The binder covers a loop and a neighbouring helical face of a YbaB/EbfC family nucleoid-associated protein from Microbacterium. This surface mixes aromatic and aliphatic side chains with charged ones.

Target: MSGPGDSSGVPQPTRERLALREAQYAAARARGEEILAAQRAMDAARGTASSYLGEVTATVSARGLLTDLQITPRGAALGPRVLGRLVSTTIREALLDLEGNLIAAVDETGHSEASAALVAEVTGGLRGPLAALDDTDAARQQ

Starting nanobody: QVQLVESGGGLVQAGGSLRLSCAASGSTVKNNAMGWYRQAPGKQRELVAAIIGEDIVVYADSVKGRFTLSRDNAKNTVYLQMNSLKPEDTAVYYCNVRRGGDYWGQGTQVTVSS

Backbone model:
């Protein structure tokens, strides 16, 4: 901030307006960088889970899509009913892990209103898949 | 927030039996996998048994045929019946609920004397 008697020749009010605009541009850039950082962190997020003895390991993408499913020989030997239940349960746990990771990613990049809205949109999208997996478990227990 | 309350531990002679119970309360834990882990001094915590849904139970090889895990969904409680106990079963037994990660009770001591 220039003091009285600045030798630049620019009137003091004009210099104040330029400084304010510069600060506004810097603030806008900082907000944009925060949003991009949050998006990158969320896009990089994954969920992973393993069954109790490691029979099944599942990985889901940031959008909740299954991207990897590993089944060990021990898992394969359990038979289709038990293995099917372990797979469904493990996918559900991977989605829950993803939800936690998405929330943590926003906390690390700041708590702006835009970042919170983005987290709410993405985690809301996980409710359908999680509810569908719960319904399948209930039907099979009958 | 999930709360787990274990009971049923104690001192028993080899060949004897104990029954552990764990009641879960708090958030919705219905249909979540529940079970028991144990930890002996100087060892890592290891799975003992876990129940998935109402009827699928996974047992550690060391306890198969001796331990039986069951669940009462109305009470949100699991029971571990431990028969033919051996000194090697001596450990702190921890109740576990898996929901996006593991939640643990405070543990109950089981001591099997020879």
């Amino acid at each position: 901030m220039s003091g009285p008697g600045d030798s630049s020749g620019v009137p003091q009010p004009t210099r104040e307006r330029l400084a304010l605009r510069e600060a506004q541009y810097a603030a806008a850039r900082a907000r944009g960088e925060e949003i991009l950082a949050a998006q990158r962190a969320m896009d990089a997020a994954r969920g992973t889970a393993s069954s109790y003895l490691g029979e099944v390991t599942a990985t889901v993408s940031a959008r909740g899509l299954l991207t990897d499913l590993q089944i060990t020989p021990r898992g394969a030997a359990l038979g289709p009913r038990v293995l099917g239940r372990l797979v469904s349960t493990t996918i559900r746990e991977a989605l829950l892990d993803l939800e936690g990771n998405l929330i943590a990613a926003v906390d690390e990049t700041g708590h702006s209103e835009a970042s919170a809205a983005l987290v709410a949109e993405v985690t809301g999208g996980l409710r359908g898949p999680l509810a569908a997996l719960d319904d399948t478990d209930a039907a099979r227990q009958q | 927030q999930v709360q787990l309350v274990e009971s049923g531990g104690g001192l028993v002679q080899a060949g004897g039996s104990l029954r552990l119970s764990c009641a879960a309360s708090g958030s919705t834990v219905k249909n979540n996998a529940m079970g028991w882990y144990r930890q002996a001094p100087g060892k890592q915590r290891e799975l003992v048994a876990a129940i998935i849904g109402e009827d699928i139970v996974v047992y550690a090889d060391s306890v198969k045929g001796r331990f039986t895990l069951s669940r009462d969904n109305a009470k949100n409680t699991v029971y571990l019946q431990m028969n033919s106990l051996k000194p090697e079963d001596t450990a702190v037994y921890y109740c576990n609920v898996r929901r996006g990660g593991d939640y643990w009770g405070q543990g109950t001591q089981v001591t099997v004397s020879s």

Numbering runs sequentially along each chain, not by an antibody scheme. The target's loop includes Tyr52 and Leu53, and its helical face runs from Arg74 to Asp97. Each trial mutates the working design, the best binder so far. All structures and outcomes come from computation, not from an assay.

## Trial 1

Problem: Binder Ala33 rests against target Tyr52 and Val58 against target Leu53, while Arg99 grazes target Glu93 and Leu96. Classify A33P, V58G and R99D together: enhancing, neutral or detrimental?

Solution: Detrimental to predicted affinity, with no reliable binding pose. Losing the valine's packing may contribute.

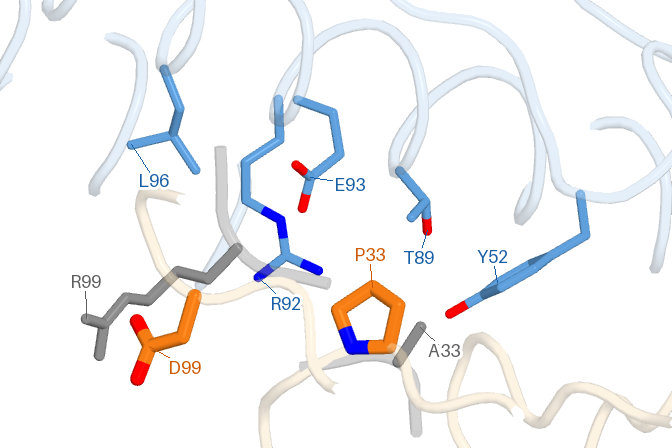
A33P and R99D overlaid on the earlier pose near target Tyr52 and Glu93, with old side chains gray, new ones orange and target residues blue. These views use one predicted model apiece and draw its polar contacts as dashes; the discussion ignores those that don't recur across predictions.

## Trial 2

Problem: Binder Ile52 contacts target Tyr52 and Thr89, Gly53 skims target Arg85 and Gln141, and Val58 meets target Leu53. After I52T, G53I and V58L, is binding more or less avid?

Solution: Less avid, the prediction suggests. The binder cannot be placed confidently, so the cause stays open.

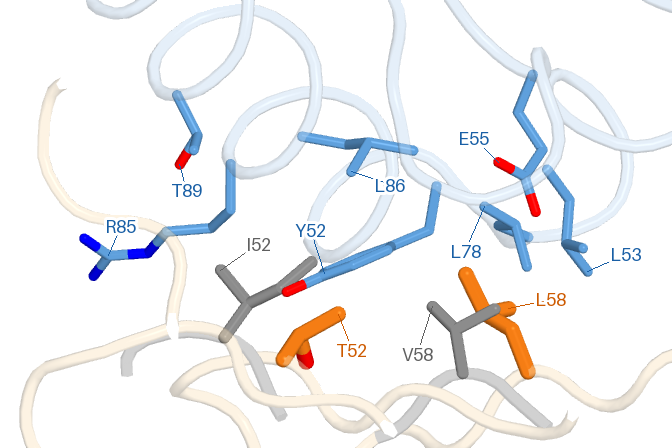
V58L and I52T near target Tyr52, Leu53 and Thr89.

## Trial 3

Problem: Binder Val58, in CDR2, lies against target Leu53. Is the V58R variant expected to bind worse?

Solution: No, better, and it becomes the working design. Arg58 keeps that contact, reaches target Leu78 and forms a salt bridge with target Glu55. Its long hydrocarbon stem and positive tip probably suit this mixed patch, outweighing repulsion from nearby target Arg74.

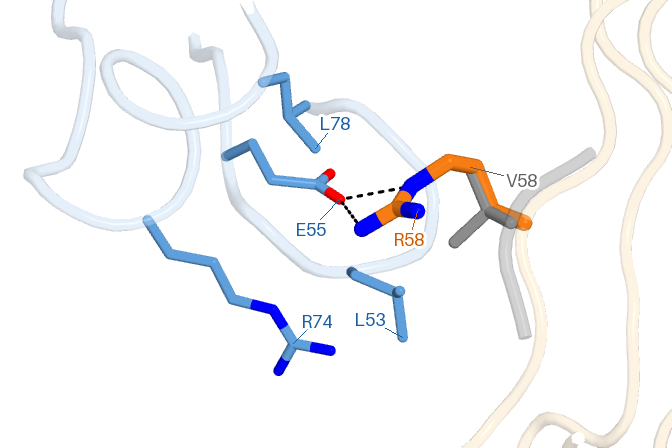
V58R among target Leu53, Glu55, Arg74 and Leu78.

## Trial 4

Problem: Binder Arg98, in CDR3, hydrogen-bonds to the target's Ser50 backbone and lies against its Tyr52 and Glu93. Binder Gly53 and Tyr59 brush target Gln141 and Leu53, respectively. Do G53P, Y59F and R98G push predicted affinity up or down?

Solution: Down. Gly98 holds no lasting contact, and binder Gly100 loses its hydrogen bond to target Glu93. These losses may outweigh gains elsewhere, including a salt bridge from binder Glu54 to target Arg85.

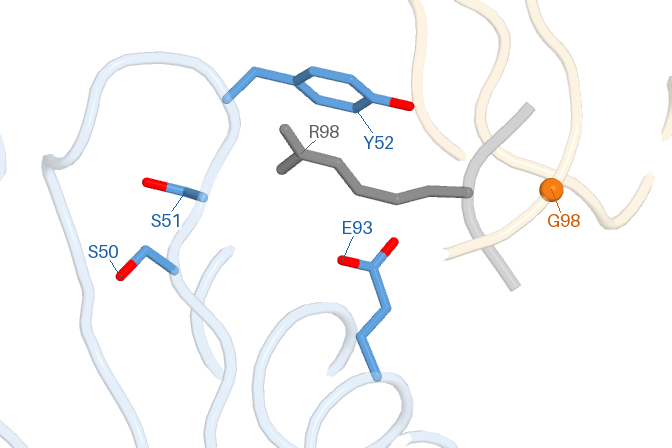
R98G beside target Ser50, Tyr52 and Glu93.

## Trial 5

Problem: Binder Ile52 touches target Tyr52 and Thr89, Arg99 leans on target Leu96, and Gly101 grazes target Glu93. Gain, loss or no change from I52Y, R99K and G101D?

Solution: A large predicted loss, without a dependable pose. Asp101 might repel target Glu93, but its effect is not isolated.

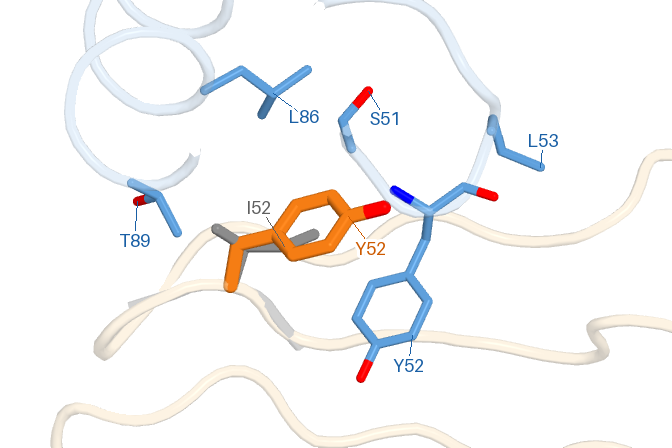
I52Y overlaid on the earlier pose near target Tyr52, Leu86 and Thr89.

## Trial 6

Problem: Target Tyr52 packs against binder Ala33 and Ile52, hydrogen-bonds with the Ala33 backbone and brushes binder Gly35. Weaker or stronger: the binder with A33L, G35L and I52A?

Solution: Much weaker, as computed, and no convincing pose emerges. Two leucines may crowd the target's tyrosine while the alanine removes packing.

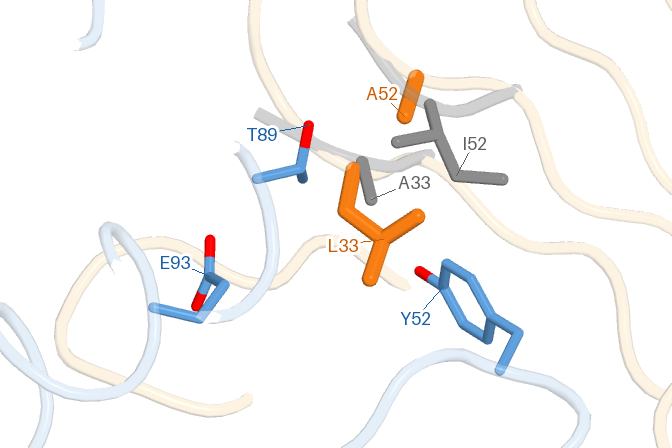
A33L and I52A overlaid on the earlier pose near target Tyr52 and Thr89.

## Trial 7

Problem: Binder Met34, in CDR1, has only marginal contact with target Tyr52. Is M34V enhancing, neutral or detrimental?

Solution: Detrimental to modelled binding. Val34 remains marginal, but binder Arg58 loses its packing against target Leu53 and binder Ile52 gains target Leu86. The effect is probably indirect, since position 34 usually faces the nanobody's core.

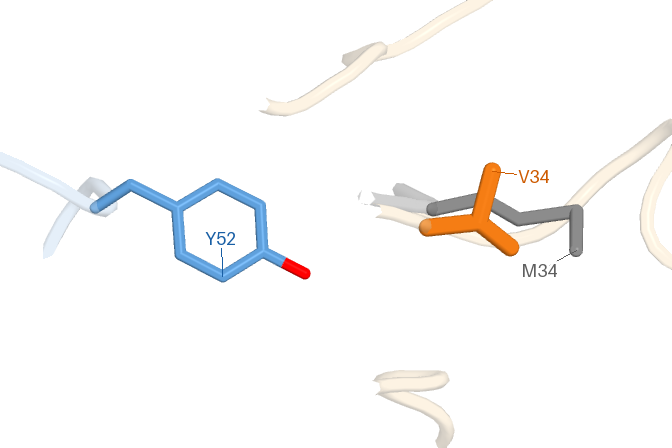
M34V near target Tyr52.

## Trial 8

Problem: Binder Ile56 covers target Val82 and Arg85, Arg98 engages target Ser50, Tyr52 and Glu93, and Gly101 skims that glutamate. After I56D, R98L and G101A, is binding more or less avid?

Solution: Far less avid in the prediction, with the pose uncertain. Aspartate may suit the target's valine poorly, and leucine cannot supply arginine's side-chain hydrogen bond.

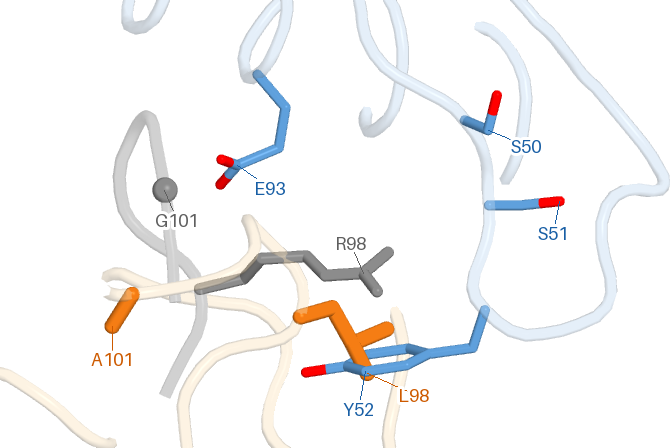
R98L and G101A overlaid on the earlier pose near target Ser50, Tyr52 and Glu93.

## Trial 9

Problem: Binder Ile56 meets target Val82 and Arg85, Arg58 pairs with target Glu55, and Gly100 bonds through its backbone to target Glu93. Is the I56L, R58Y, G100K variant expected to bind worse?

Solution: Yes, far worse. No trustworthy pose shows why, though losing the Arg58 salt bridge is one candidate.

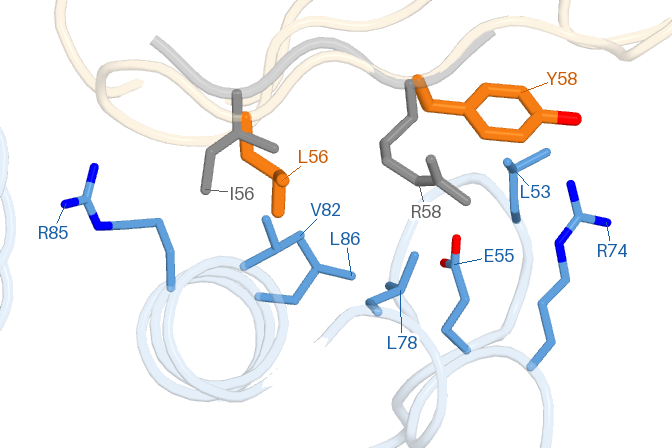
R58Y and I56L overlaid on the earlier pose near target Glu55, Val82 and Arg85.

## Trial 10

Problem: Binder Asn31 grazes target Arg92 and Asp134, while Ala33 holds target Tyr52 and Met34 brushes it. In your opinion, do N31Y, A33M and M34W move predicted affinity up or down?

Solution: Down. Tyr31 makes no stable contact and Trp34 stays marginal. Met33 adds packing against target Thr89 and Glu93, while binder Arg98 loses its packing on that glutamate. These contacts do not clearly explain the decline.

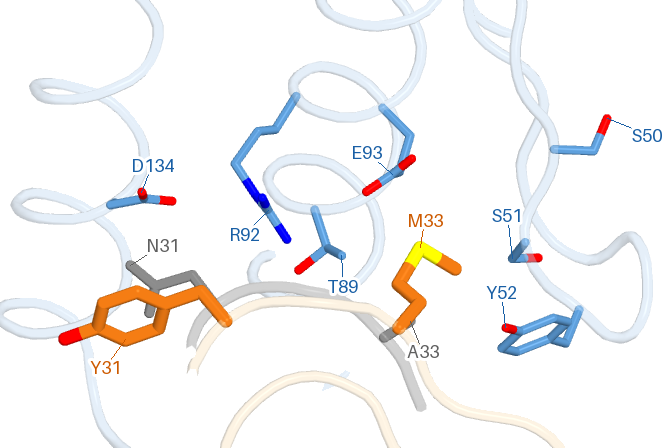
A33M and N31Y near target Tyr52, Thr89, Arg92 and Glu93.

## Trial 11

Problem: Binder Ala50 and Ile52 both contact target Tyr52, and Arg99 rests on target Leu96. Gain, loss or no change from A50F, I52N and R99F?

Solution: A large computed loss, leaving the binder's placement unresolved. Phe50 may be too bulky beside the target's tyrosine, and Asn52 too polar.

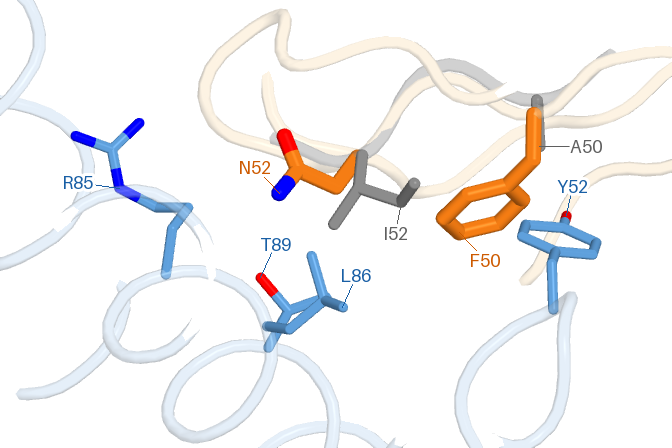
I52N and A50F overlaid on the earlier pose near target Tyr52, Leu86 and Thr89.

## Trial 12

Problem: Binder Ala50 touches target Tyr52, Arg58 engages target Leu53, Glu55 and Leu78, and Arg99 meets target Leu96. Weaker or stronger with A50S, R58Y and R99Y?

Solution: Predicted weaker. Ser50 hydrogen-bonds to target Tyr52, Tyr58 does so to target Glu55, and Tyr99 keeps target Leu96. The new bonds may not repay the lost salt bridge and packing against target Leu78.

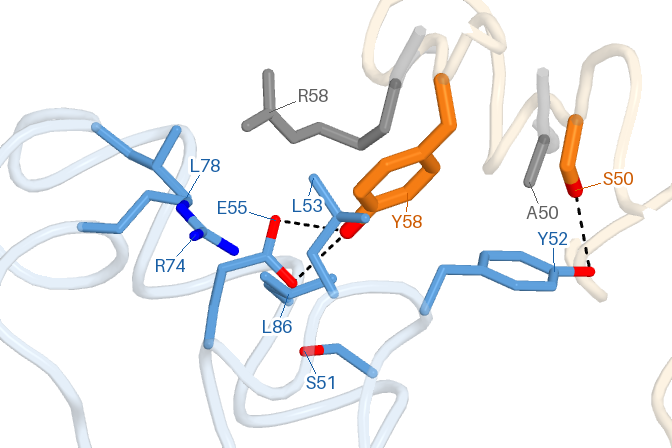
R58Y and A50S near target Tyr52, Leu53 and Glu55.

## Trial 13

Problem: Binder Asn32 skims target Arg92, Ala33 holds target Tyr52, and Glu54 lies against target Gln141. Classify N32E, A33P and E54D together: enhancing, neutral or detrimental?

Solution: Enhancing, by prediction, and all three join the working design. Pro33 preserves the packing and backbone hydrogen bond to target Tyr52, Glu32 has no persistent contact, and Asp54 only grazes target Gln141. The contacts leave the gain unexplained. Proline might stiffen CDR1, although it also appears in the unsuccessful trial 1.

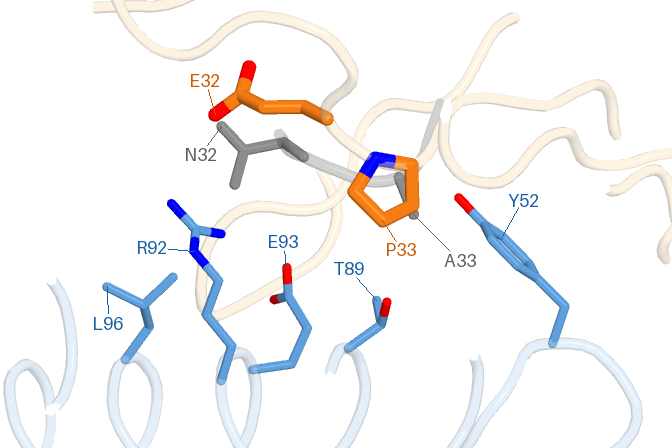
A33P and N32E near target Tyr52, Thr89 and Arg92.

## Trial 14

Problem: Binder Tyr59 brushes target Leu53 and Arg74, Asn96 hydrogen-bonds to target Tyr52, and Gly100 to target Glu93. After Y59L, N96Y and G100R, is binding more or less avid?

Solution: Much less avid, as modelled. Both hydrogen bonds vanish, and binder Tyr37 no longer packs against target Tyr52. Arg100 pairs with target Glu99 but approaches target Arg127. Disrupting the contacts around the target's tyrosine plausibly costs more than new salt bridges return.

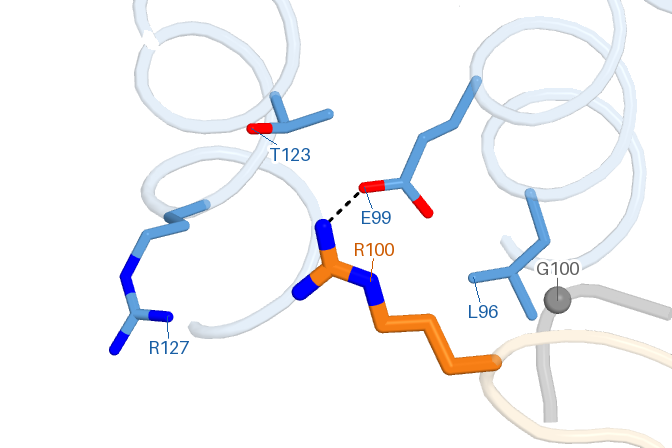
G100R near target Glu99 and Arg127, with the old binder overlaid on the new pose.

## Trial 15

Problem: Binder Ile52 now rests on target Leu86 and Thr89, while binder Thr28 and Asp102 lack stable target contacts. Is the T28I, I52Y, D102N variant expected to bind worse?

Solution: No, better, and all three are carried forward. Binder Tyr52 keeps the isoleucine's contacts, packs against target Tyr52 and hydrogen-bonds to its backbone. Binder Glu32 gains a salt bridge with target Arg92, while Ile28 and Asn102 stay unengaged. The new ring and hydroxyl offer a likely explanation, but I52Y is not isolated and fares badly with different partners in trial 5.

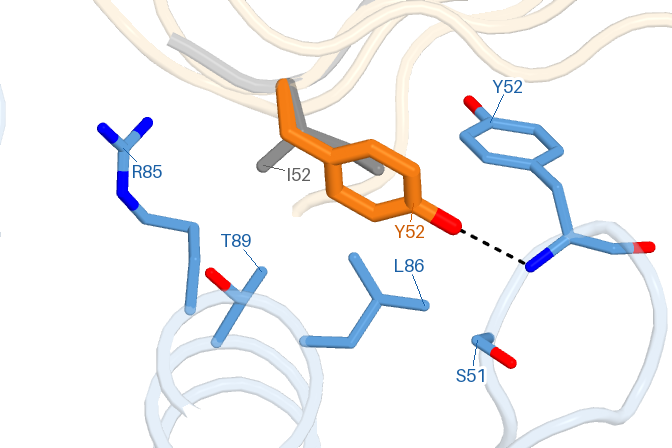
I52Y beside target Tyr52, Leu86 and Thr89.

## Trial 16

Problem: Binder Asp54 just reaches target Gln141. Would you say D54E pushes predicted affinity up or down?

Solution: Neither, it seems, so the working design keeps Asp54. Glu54 is equally peripheral, which probably explains the tolerance, although binder Asp55 loses its salt bridge with target Arg85.

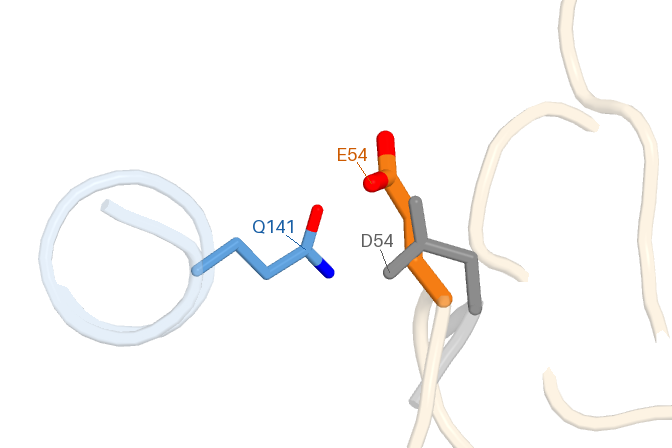
D54E near target Gln141.

## What the predictions favor

The best design comes from trial 15 and carries T28I, N32E, A33P, I52Y, E54D, V58R and D102N. Its predicted binding is far better than the starting nanobody's, with moderate confidence in the interface.

Final design: QVQLVESGGGLVQAGGSLRLSCAASGSIVKNEPMGWYRQAPGKQRELVAAIYGDDIVRYADSVKGRFTLSRDNAKNTVYLQMNSLKPEDTAVYYCNVRRGGNYWGQGTQVTVSS

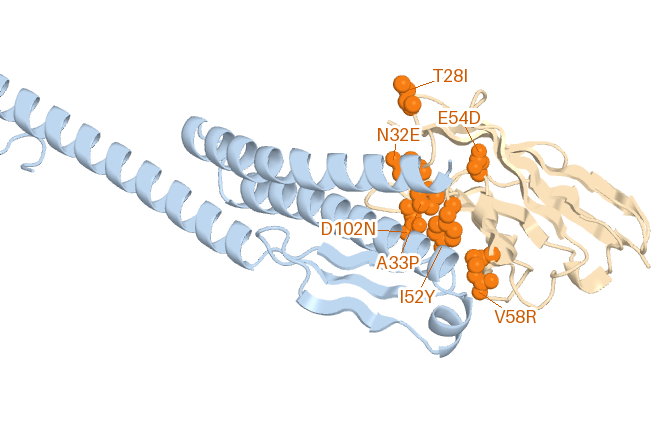
The final complex, with the target pale blue, the binder pale orange and side chains that differ from the start as orange spheres.

The predictions favor enclosing target Tyr52 with compact binder residues Pro33 and Ala50, larger packing residues Tyr37, Leu47 and Tyr52, and hydrogen-bonding Asn96 and Arg98. The clearest single gain is binder Arg58, which combines packing with a positive charge facing target Glu55.

Along the helical face, they favor keeping the binder's hydrophobic Ile56 against target Val82 and its Gly100 backbone beside target Glu93. Acidic binder residues Glu32, Asp55 and Asp61 complement the target's arginines.

They disfavor M34V and, on the less certain evidence of combined mutations, bulky side chains at binder positions 33, 35, 50 and 96, small ones at 52, and replacing Ile56, Arg58, Arg98 or Gly100.